Designing a nanobody against the TRM112-like protein

The surface this nanobody covers on the multifunctional methyltransferase subunit TRM112-like protein combines helices and loops from near the start of the chain with a loop near its end. It mixes hydrophobic side chains with positively charged ones.

The target sequence is: MKLLTHNMLKSHVKGVKDGYPLRLSASKVELKEVTFNADFVVRMLDRIVWPVLRQTAIEIGQGDNLPTDIPADAATNEEFLRAMHHVLLEVLVLEGELECPETGRKFPIKKGIPNMLLDEDEV

The starting nanobody is: QVQLVESGGGLVQPGGRLRLSCAASGFTGPIFLMQWYRQSPGTERELVAAIELYDDSADYGDSVKGRFTISRDNAKTTVYLEMNSLKPEDTATYYCSAADTRGIYWGRGTQVTVSS

In silico complex, binder last:
């Protein structure tokens, strides 16, 4: 699971008001090189929740050189865009768990794939 | 109204192939993740494959790796599961799921039966 996927996911368990962010417990993390695409990263600047991405990266030991806030010049700041690219796309959670922050409903991550399956009575 | 429609299931002999399709419609935002699950009677649901639609990166369950391929149609929000070298243990109902920023959505499933 890429940290981009974690940033986008939220809990839709029945009765949940704000299922975001999912709590991440990462037991196995792997780094995988991804070809840098500046245009993609620029498009993601207004789609992601930066504080969540940054905090998650820090917690798993990948938070080096991450500013507290997105820089005002982010769209042309190659150093920042490459740092964001790294944590967004190159950090893979292979084993771990996602947890709903309101209900404690758990979603396992196995072989890099988050299991987001809900039962019929949970939707 | 969001819909996921699976198709391509059926009866096939061992060693055969099938192509499952999942057509997504009614989404108001971009889909970023699509997954295939399967379930046989008396077993737990198994995650088969996933594709991240922003870069087409794919991941597979161990039981299908090297035999199954997930892909998508760039012109449509349709995701495929190419199933090769099918075995009797691949017999299951196959479910599609999709995620956008508003939710996780499920198809009704399509039956795959691998039998002589």
């Amino acid at each position: 699971m890429k940290l981009l996927t974690h940033n986008m996911l939220k809990s839709h368990v029945k009765g949940v008001k704000d299922g975001y962010p999912l709590r991440l417990s990462a037991s196995k993390v792997e780094l995988k090189e991804v070809t840098f695409n500046a245009d993609f990263v620029v498009r993601m600047l207004d789609r992601i929740v930066w504080p969540v991405l940054r905090q998650t990266a820090i917690e798993i030991g990948q938070g080096d050189n991450l500013p507290t806030d997105i820089p005002a010049d982010a769209a042309t700041n190659e150093e920042f865009l490459r740092a964001m690219h790294h944590v967004l796309l190159e950090v893979l959670v292979l084993e771990g768990e996602l947890e709903c922050p309101e209900t404690g409903r758990k979603f396992p991550i196995k072989k890099g794939i988050p299991n987001m399956l809900l039962d019929e009575d949970e939707v | 109204q969001v819909q996921l429609v699976e198709s391509g299931g059926g009866l096939v002999q061992p060693g055969g192939r099938l192509r499952l399709s999942c057509a997504a419609s009614g989404f108001t935002g971009p889909i970023f993740l699509m997954q295939w699950y399967r379930q046989s009677p008396g077993t737990e649901r198994e995650l088969v494959a996933a594709i991240e639609l922003y870069d087409d990166s794919a991941d597979y369950g161990d039981s299908v790796k090297g035999r199954f391929t997930i892909s998508r149609d760039n012109a449509k929000t349709t995701v495929y599961l190419e199933m090769n070298s099918l075995k009797p243990e691949d017999t299951a109902t196959y479910y599609c799921s999709a995620a956008d920023t508003r939710g996780i959505y499920w198809g009704r499933g399509t039956q795959v039966t691998v039998s002589s």

Every structure and binding outcome here comes from computation, and nothing has been measured. Numbering runs sequentially along each chain, without an antibody scheme.

At the outset, the binder's CDR1 lies against target Met8 and Leu9, its CDR2 meets Lys2, Leu4, Thr5, Phe40 and Ile113, and its CDR3 reaches His12 and Met116. Its framework covers much of the target loop from Lys111 to Leu117. Each mutant is made from, and compared with, the best design so far.

F32Y/D59S changes CDR1 Phe32, which rests on target Met8 and Leu9, and CDR2 Asp59, which lies against target Ile113. The pair is predicted to weaken binding. No reliable pose emerges, so it is only a guess that the added hydroxyl at 32 suits its hydrophobic neighbours poorly.

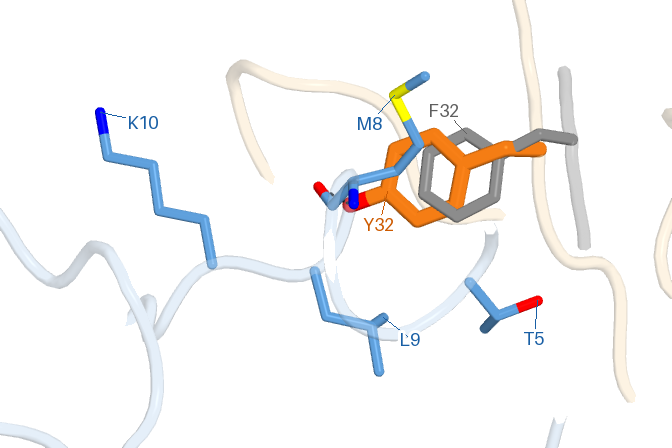
F32Y beside target Thr5, Met8, Leu9 and Lys10, with the old side chain gray, the new one orange and target residues blue. Here and below, any dashes link polar atoms that lie close in one sampled model; the description keeps to bonds found in a majority of the models.

F32V/Y54E/I104F alters Phe32 along with CDR2 Tyr54, which touches target Leu4 and Phe40, and CDR3 Ile104, which touches target His12 and Met116. Predicted binding weakens, and the binder cannot be placed with confidence. Shrinking one aromatic residue and swapping another for a charge plausibly costs hydrophobic contact.

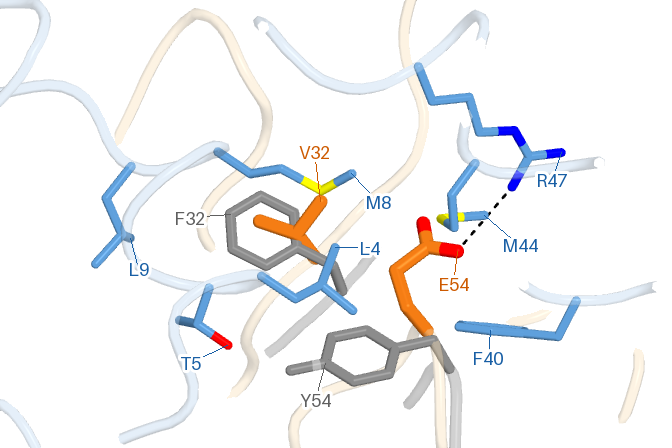
Y54E and F32V with target Leu4, Met8, Leu9 and Phe40.

In E52R/Y54F/A58P, all in CDR2, Tyr54 changes together with Ala58, which has no stable contact, and Glu52, which lies against target Lys2 and hydrogen-bonds to Thr5. This mutant is predicted to weaken binding. Its pose is uncertain, though an arginine facing the target's lysine could be repelled.

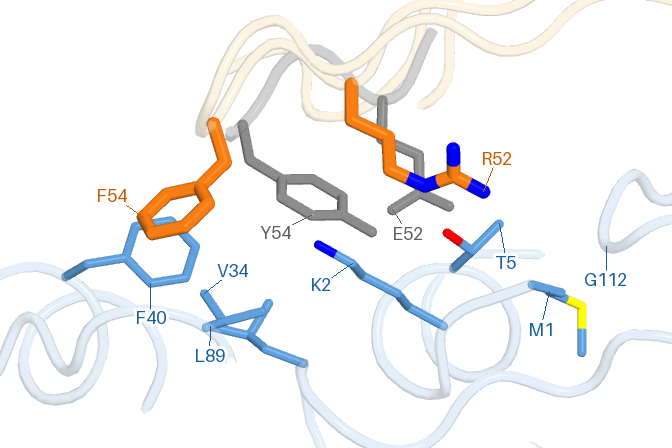
Y54F and E52R with target Lys2, Thr5 and Phe40.

P30D/Y54F/T101R combines the same replacement of Tyr54 with changes to CDR1 Pro30, which has no lasting contact, and CDR3 Thr101, which grazes target Met8 and Lys10. It is predicted to strengthen binding greatly and becomes the best design so far. Asp30 forms a salt bridge with target Arg47, while Phe54 adds target Met8 and Met44 to the contacts tyrosine had. Arg101 packs against target Met8 and hydrogen-bonds to Asn7 and to the backbones of Asn7 and Arg47. Complementary charge, a less polar ring and a long hydrogen-bond donor may all contribute, and their shares cannot be separated.

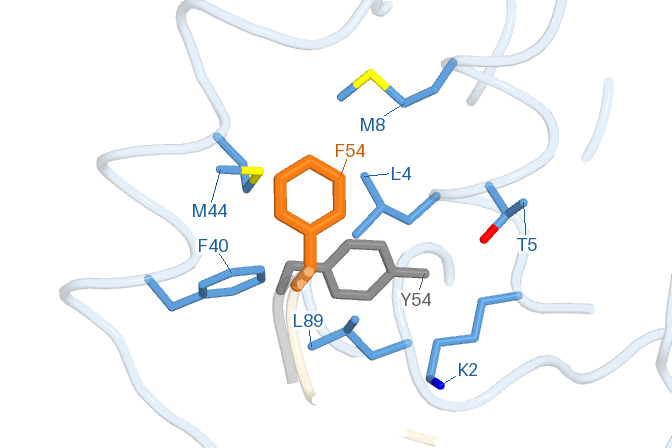
Y54F among target Leu4, Met8, Phe40 and Met44.

F32L/R102Y/I104V replaces Phe32, still on target Met8 and Leu9, Ile104, still on target His12 and Met116, and CDR3 Arg102, which brushes target Lys10. Binding is predicted to weaken sharply. With no dependable pose the cause is unclear, although leucine may fill the space at 32 less well than a ring.

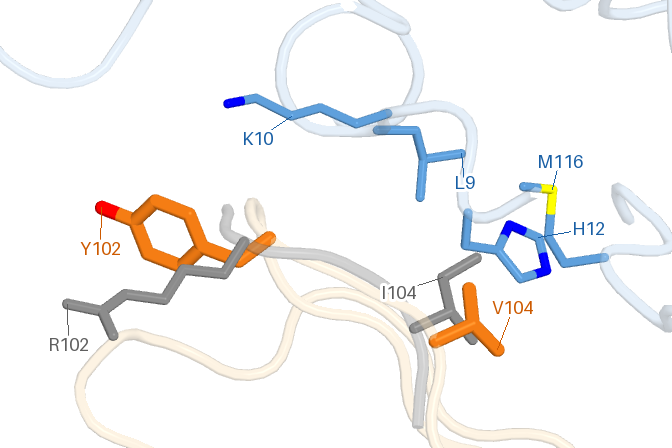
I104V and R102Y near target Lys10, His12 and Met116.

D30T/L33I/R102L changes Asp30, the partner of target Arg47, plus Arg102 and CDR1 Leu33, which lightly touches target Thr5, Leu9 and Pro114. The combination is predicted to weaken binding. Thr30 holds no steady contact, and Ile33 and Leu102 stay marginal. Binder Ala50 gains packing on target Ile113, but that apparently cannot offset the missing salt bridge.

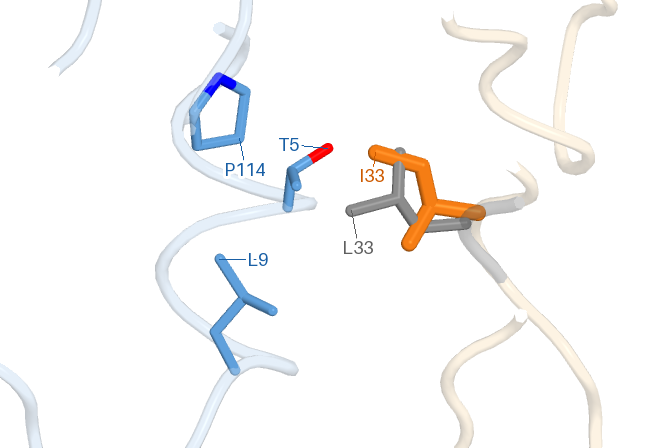
L33I beside target Thr5, Leu9 and Pro114.

F54V/R101E/I104H alters Ile104, Phe54 on the target's hydrophobic patch around Phe40, and Arg101 with its bonds to target Asn7 and Arg47. A large loss of binding is predicted, and no trustworthy pose is found. Valine probably reaches too little of the patch, and glutamate cannot donate arginine's hydrogen bonds.

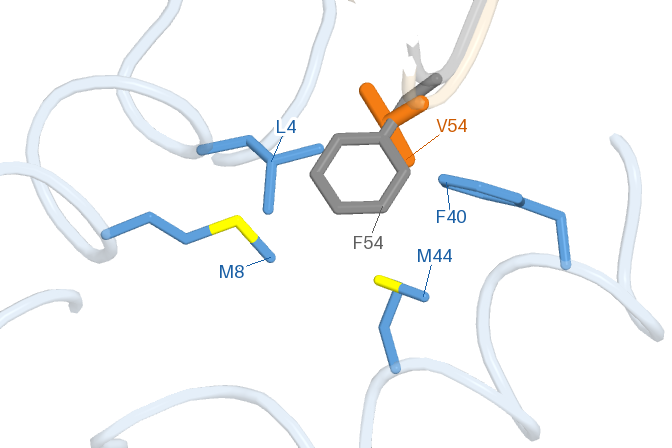
F54V with target Leu4, Met8, Phe40 and Met44.

D30Q/F32L/R102H revisits Asp30, paired with target Arg47, Phe32, on target Met8 and Leu9, and Arg102, at the edge of the interface. It is predicted to weaken binding greatly. The placement is again unreliable, but losing both a negative charge and an aromatic ring from CDR1 is a reasonable explanation.

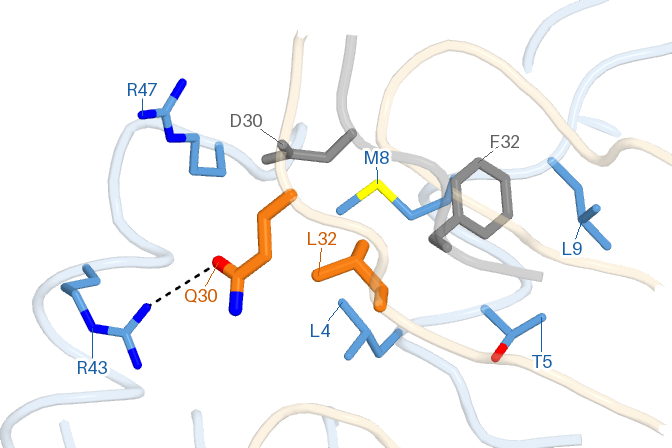
F32L and D30Q near target Met8, Leu9 and Arg47.

G29S/E52H changes CDR1 Gly29, which has no steady contact, and Glu52, which now forms a salt bridge with target Lys2 and still bonds to Thr5. Predicted binding falls steeply. Ser29 finds no partner, and His52 keeps the bond to Thr5 but not the salt bridge. Binder Ser57 also loses its bond to target Lys2, and Arg101 its bonds to target Asn7. The acid at 52 may therefore help seat the whole binder.

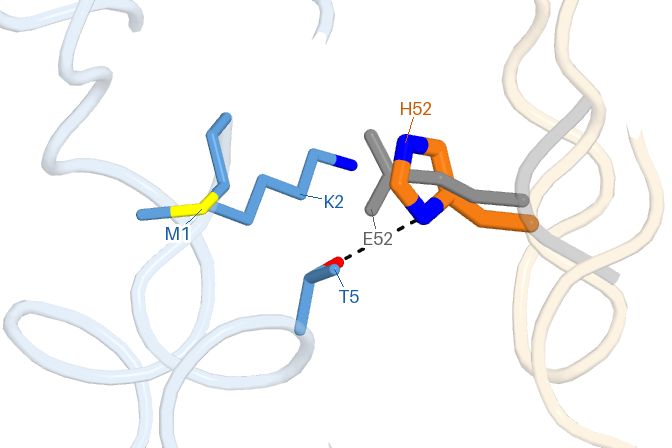
E52H with target Met1, Lys2 and Thr5.

D100Y/R101Y/I104L, all in CDR3, replaces Asp100, which skims target Met8, Arg101, bonded to target Asn7 and Arg47, and Ile104. The result is predicted to weaken binding substantially. Leu104 stays on target Met116 and bonds to His12 through its own backbone, but Tyr100 has no stable contact and Tyr101 only grazes the surface. The loss of arginine's hydrogen bonds is the likeliest cost.

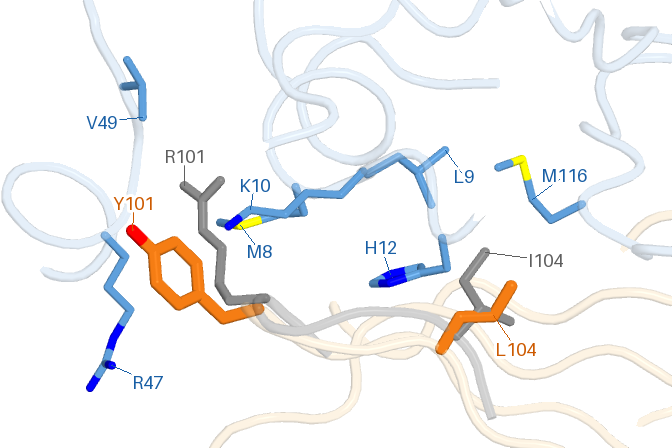
R101Y and I104L with target Met8, His12, Arg47 and Met116.

A50I/A99G/R101S changes Arg101 and two alanines in light contact, CDR2 Ala50 with target Ile113 and CDR3 Ala99 with target Leu9. Much weaker binding is predicted, with no convincing pose. Serine is probably too short to reach arginine's partners, and glycine may loosen the loop.

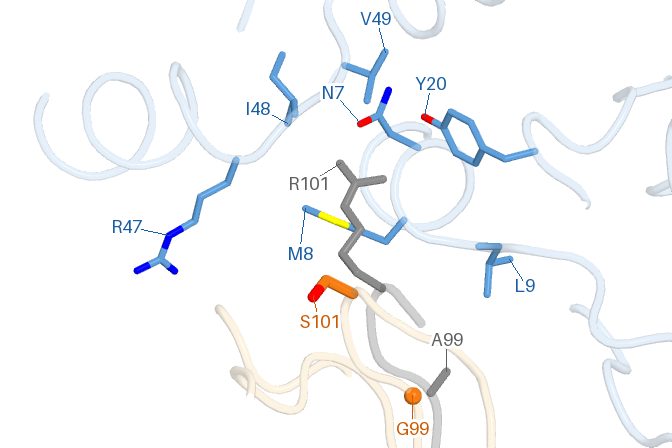
R101S and A99G near target Asn7, Met8, Leu9 and Arg47.

A99P/G103D/I104V changes Ala99 beside target Leu9, Gly103, which grazes target Lys10, and Ile104 on target His12 and Met116. This CDR3 mutant is predicted to strengthen binding, and all three replacements are carried forward. Pro99 packs on target Leu9 and Met116, Asp103 bonds through its backbone to target His12, and Val104 remains against His12. Proline may stiffen the loop while covering the methionine that valine no longer reaches.

Other contacts rearrange too. Binder Phe32 trades target Leu9 for Leu4 and Phe40, Asp30 picks up target Met8 as Phe54 leaves it, and framework Tyr37 loses its bond to the backbone of target Met116.

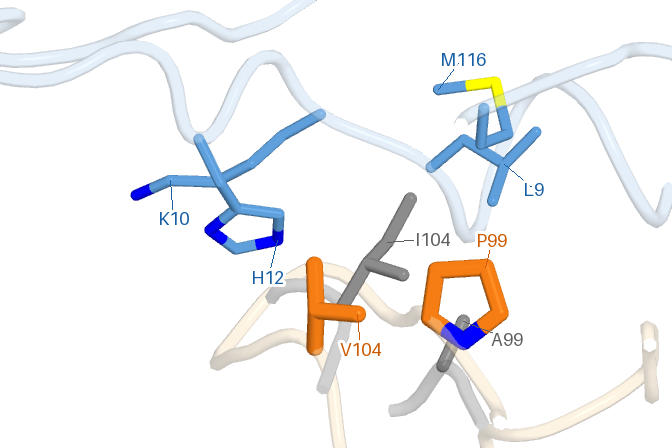
I104V and A99P with target Leu9, His12 and Met116.

D30P/R101T/D103G restores the starting residues in place of Asp30, on target Met8 and Arg47, Arg101, which now also packs on target Tyr20, and Asp103, bonded to target His12. It is predicted to weaken binding greatly. Pro30 touches Arg47 without a salt bridge, and Gly103 only brushes His12. Thr101 packs well but lacks the bonds to Asn7 and Arg47, suggesting that packing does not make up for these polar links.

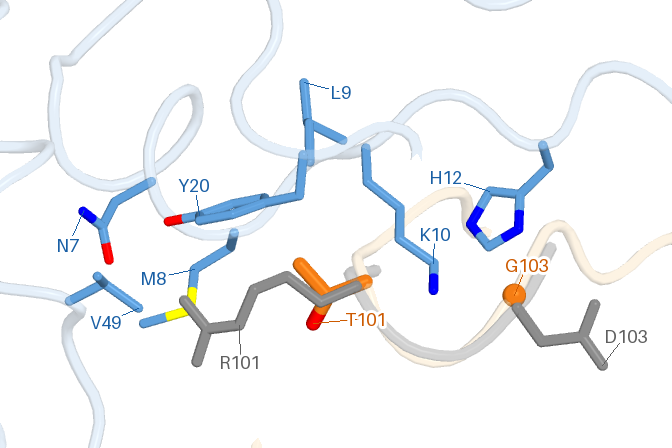
R101T and D103G with target Asn7, Met8, His12 and Tyr20.

F54L/R101I replaces Phe54, now against target Lys2, Leu4, Val34, Phe40 and Leu89, and Arg101, anchored at target Asn7 and Arg47. Predicted binding drops heavily. Leu54 misses Val34 and Leu89, Ile101 retains packing but none of the side-chain hydrogen bonds, and binder Glu52 loses its salt bridge. Hydrophobic character alone seems insufficient for this pair of positions.

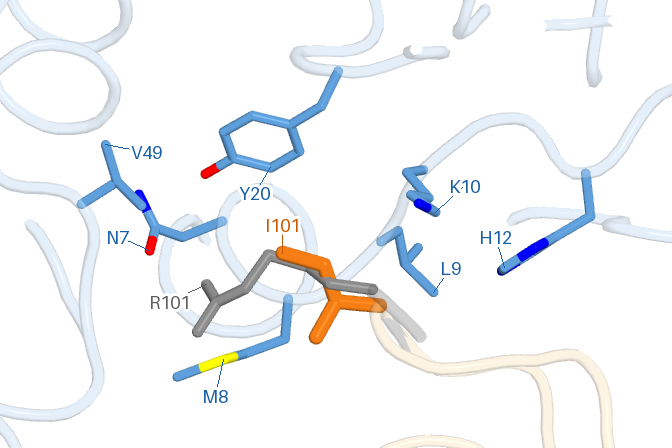
R101I beside target Asn7, Met8, Lys10 and Tyr20.

E52N/P99W/V104L alters Glu52, which engages target Met1, Lys2 and Thr5, Pro99 on target Leu9 and Met116, and Val104 on target His12. The mutant is predicted to weaken binding severely. Trp99 and Leu104 both pack on the target, but the binder shifts and Asn52 only skims target Leu4 and Thr5. Either the lost charge or the added bulk could be responsible.

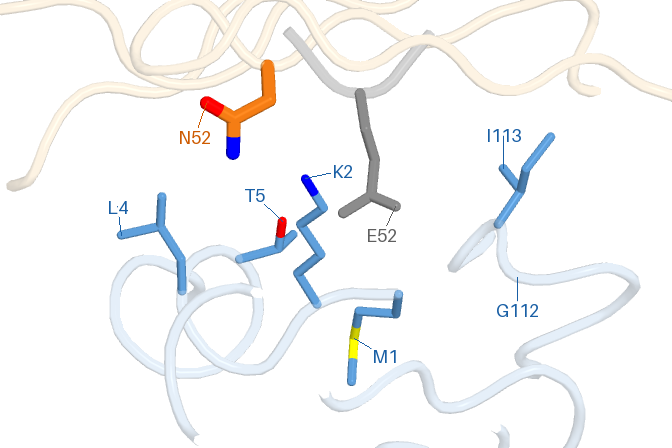
E52N near target Met1, Lys2, Leu4 and Thr5.

F54L/R101F again changes Phe54 on the hydrophobic patch and Arg101 by target Asn7, this time placing a ring at 101. Binding is predicted to be far weaker. Leu54 keeps only target Leu4 and Phe40. Phe101 packs on target Met8, Lys10 and Tyr20 and gains a backbone bond to Lys10, but its ring cannot supply arginine's hydrogen bonds, which likely adds to the loss.

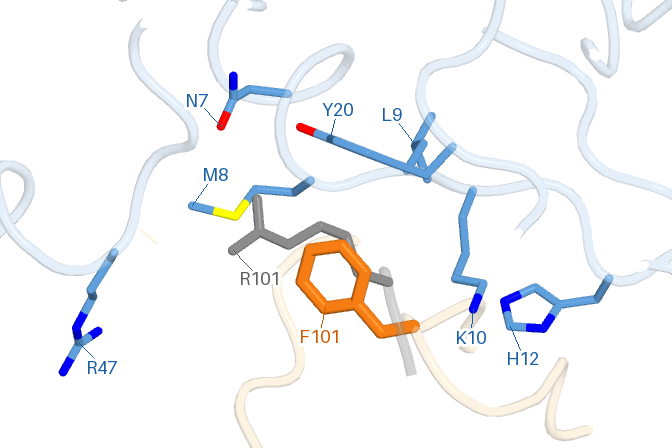
R101F with target Met8, Lys10, Tyr20 and Arg47.

R101M/R102N/D103E replaces Arg101 and its neighbours by target His12, the lightly touching Arg102 and the backbone-bonded Asp103. It is predicted to weaken binding greatly. Met101 still packs on target Met8 and Tyr20 but forms no bonds to Asn7 or Arg47, while Asn102 and Glu103 merely brush His12. A long, flexible side chain at 101 appears to need arginine's polar tip as well.

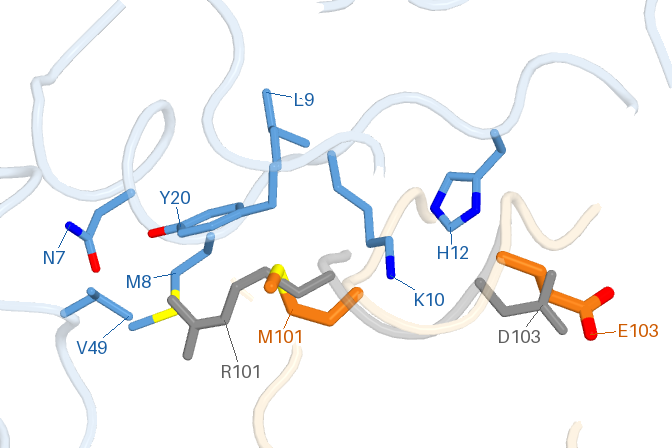
R101M and D103E with target Asn7, Met8, His12 and Tyr20.

G29S/D59G changes Gly29, which has no steady contact, and Asp59, which lies against target Lys111 and Ile113. The pair is predicted to strengthen binding and is kept. Ser29 bonds through its backbone to target Arg47, Gly59 barely reaches Ile113, and binder Phe32 loses target Phe40. The new bond may help, as may removing an acid from beside isoleucine, but the contacts do not settle it. Ser29 made no such bond when paired with His52, so its role seems to depend on context.

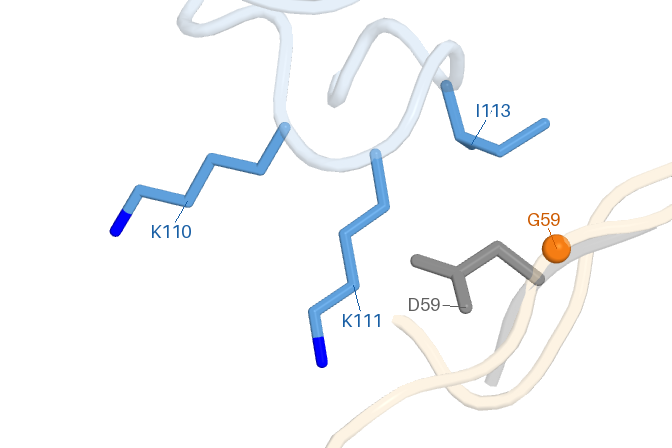
D59G beside target Lys110, Lys111 and Ile113.

The best design overall carries G29S/P30D/Y54F/D59G/A99P/T101R/G103D/I104V. It has a confidently modelled interface and is predicted to bind far more strongly than the starting nanobody.

Its sequence is: QVQLVESGGGLVQPGGRLRLSCAASGFTSDIFLMQWYRQSPGTERELVAAIELFDDSAGYGDSVKGRFTISRDNAKTTVYLEMNSLKPEDTATYYCSAPDRRDVYWGRGTQVTVSS

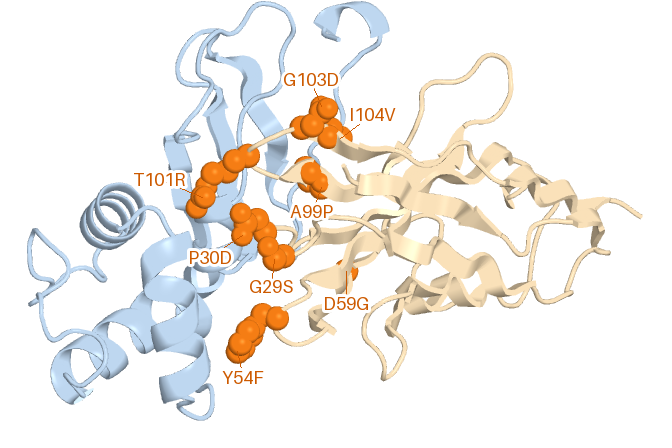
The final complex, with the target pale blue, the binder pale orange and side chains that differ from the start as orange spheres.

The predictions favor a binder that pairs the target's positive charges with acids: Asp30 for target Arg47, and Glu52, backed by Asp55 and Ser57, for target Lys2. They favor phenylalanine at 32 and 54 to cover the hydrophobic surface around target Leu4, Met8 and Phe40. At 101 they favor arginine, which lies along target Met8 and Tyr20 while bonding to Asn7 and the Arg47 backbone. Compact Pro99 and Val104, with the backbone of Asp103, suit target Leu9, His12 and Met116. Binder Gln35, Tyr37, Arg45 and Trp106 hold the target loop from Pro114 to Leu117, though none was varied.

The predictions argue against removing the acids at 30 and 52, shrinking the rings at 32 and 54, or trading Arg101 for a side chain that only packs. Because the replacements came in groups, these preferences are inferred from recurring patterns, and no single residue's contribution is isolated.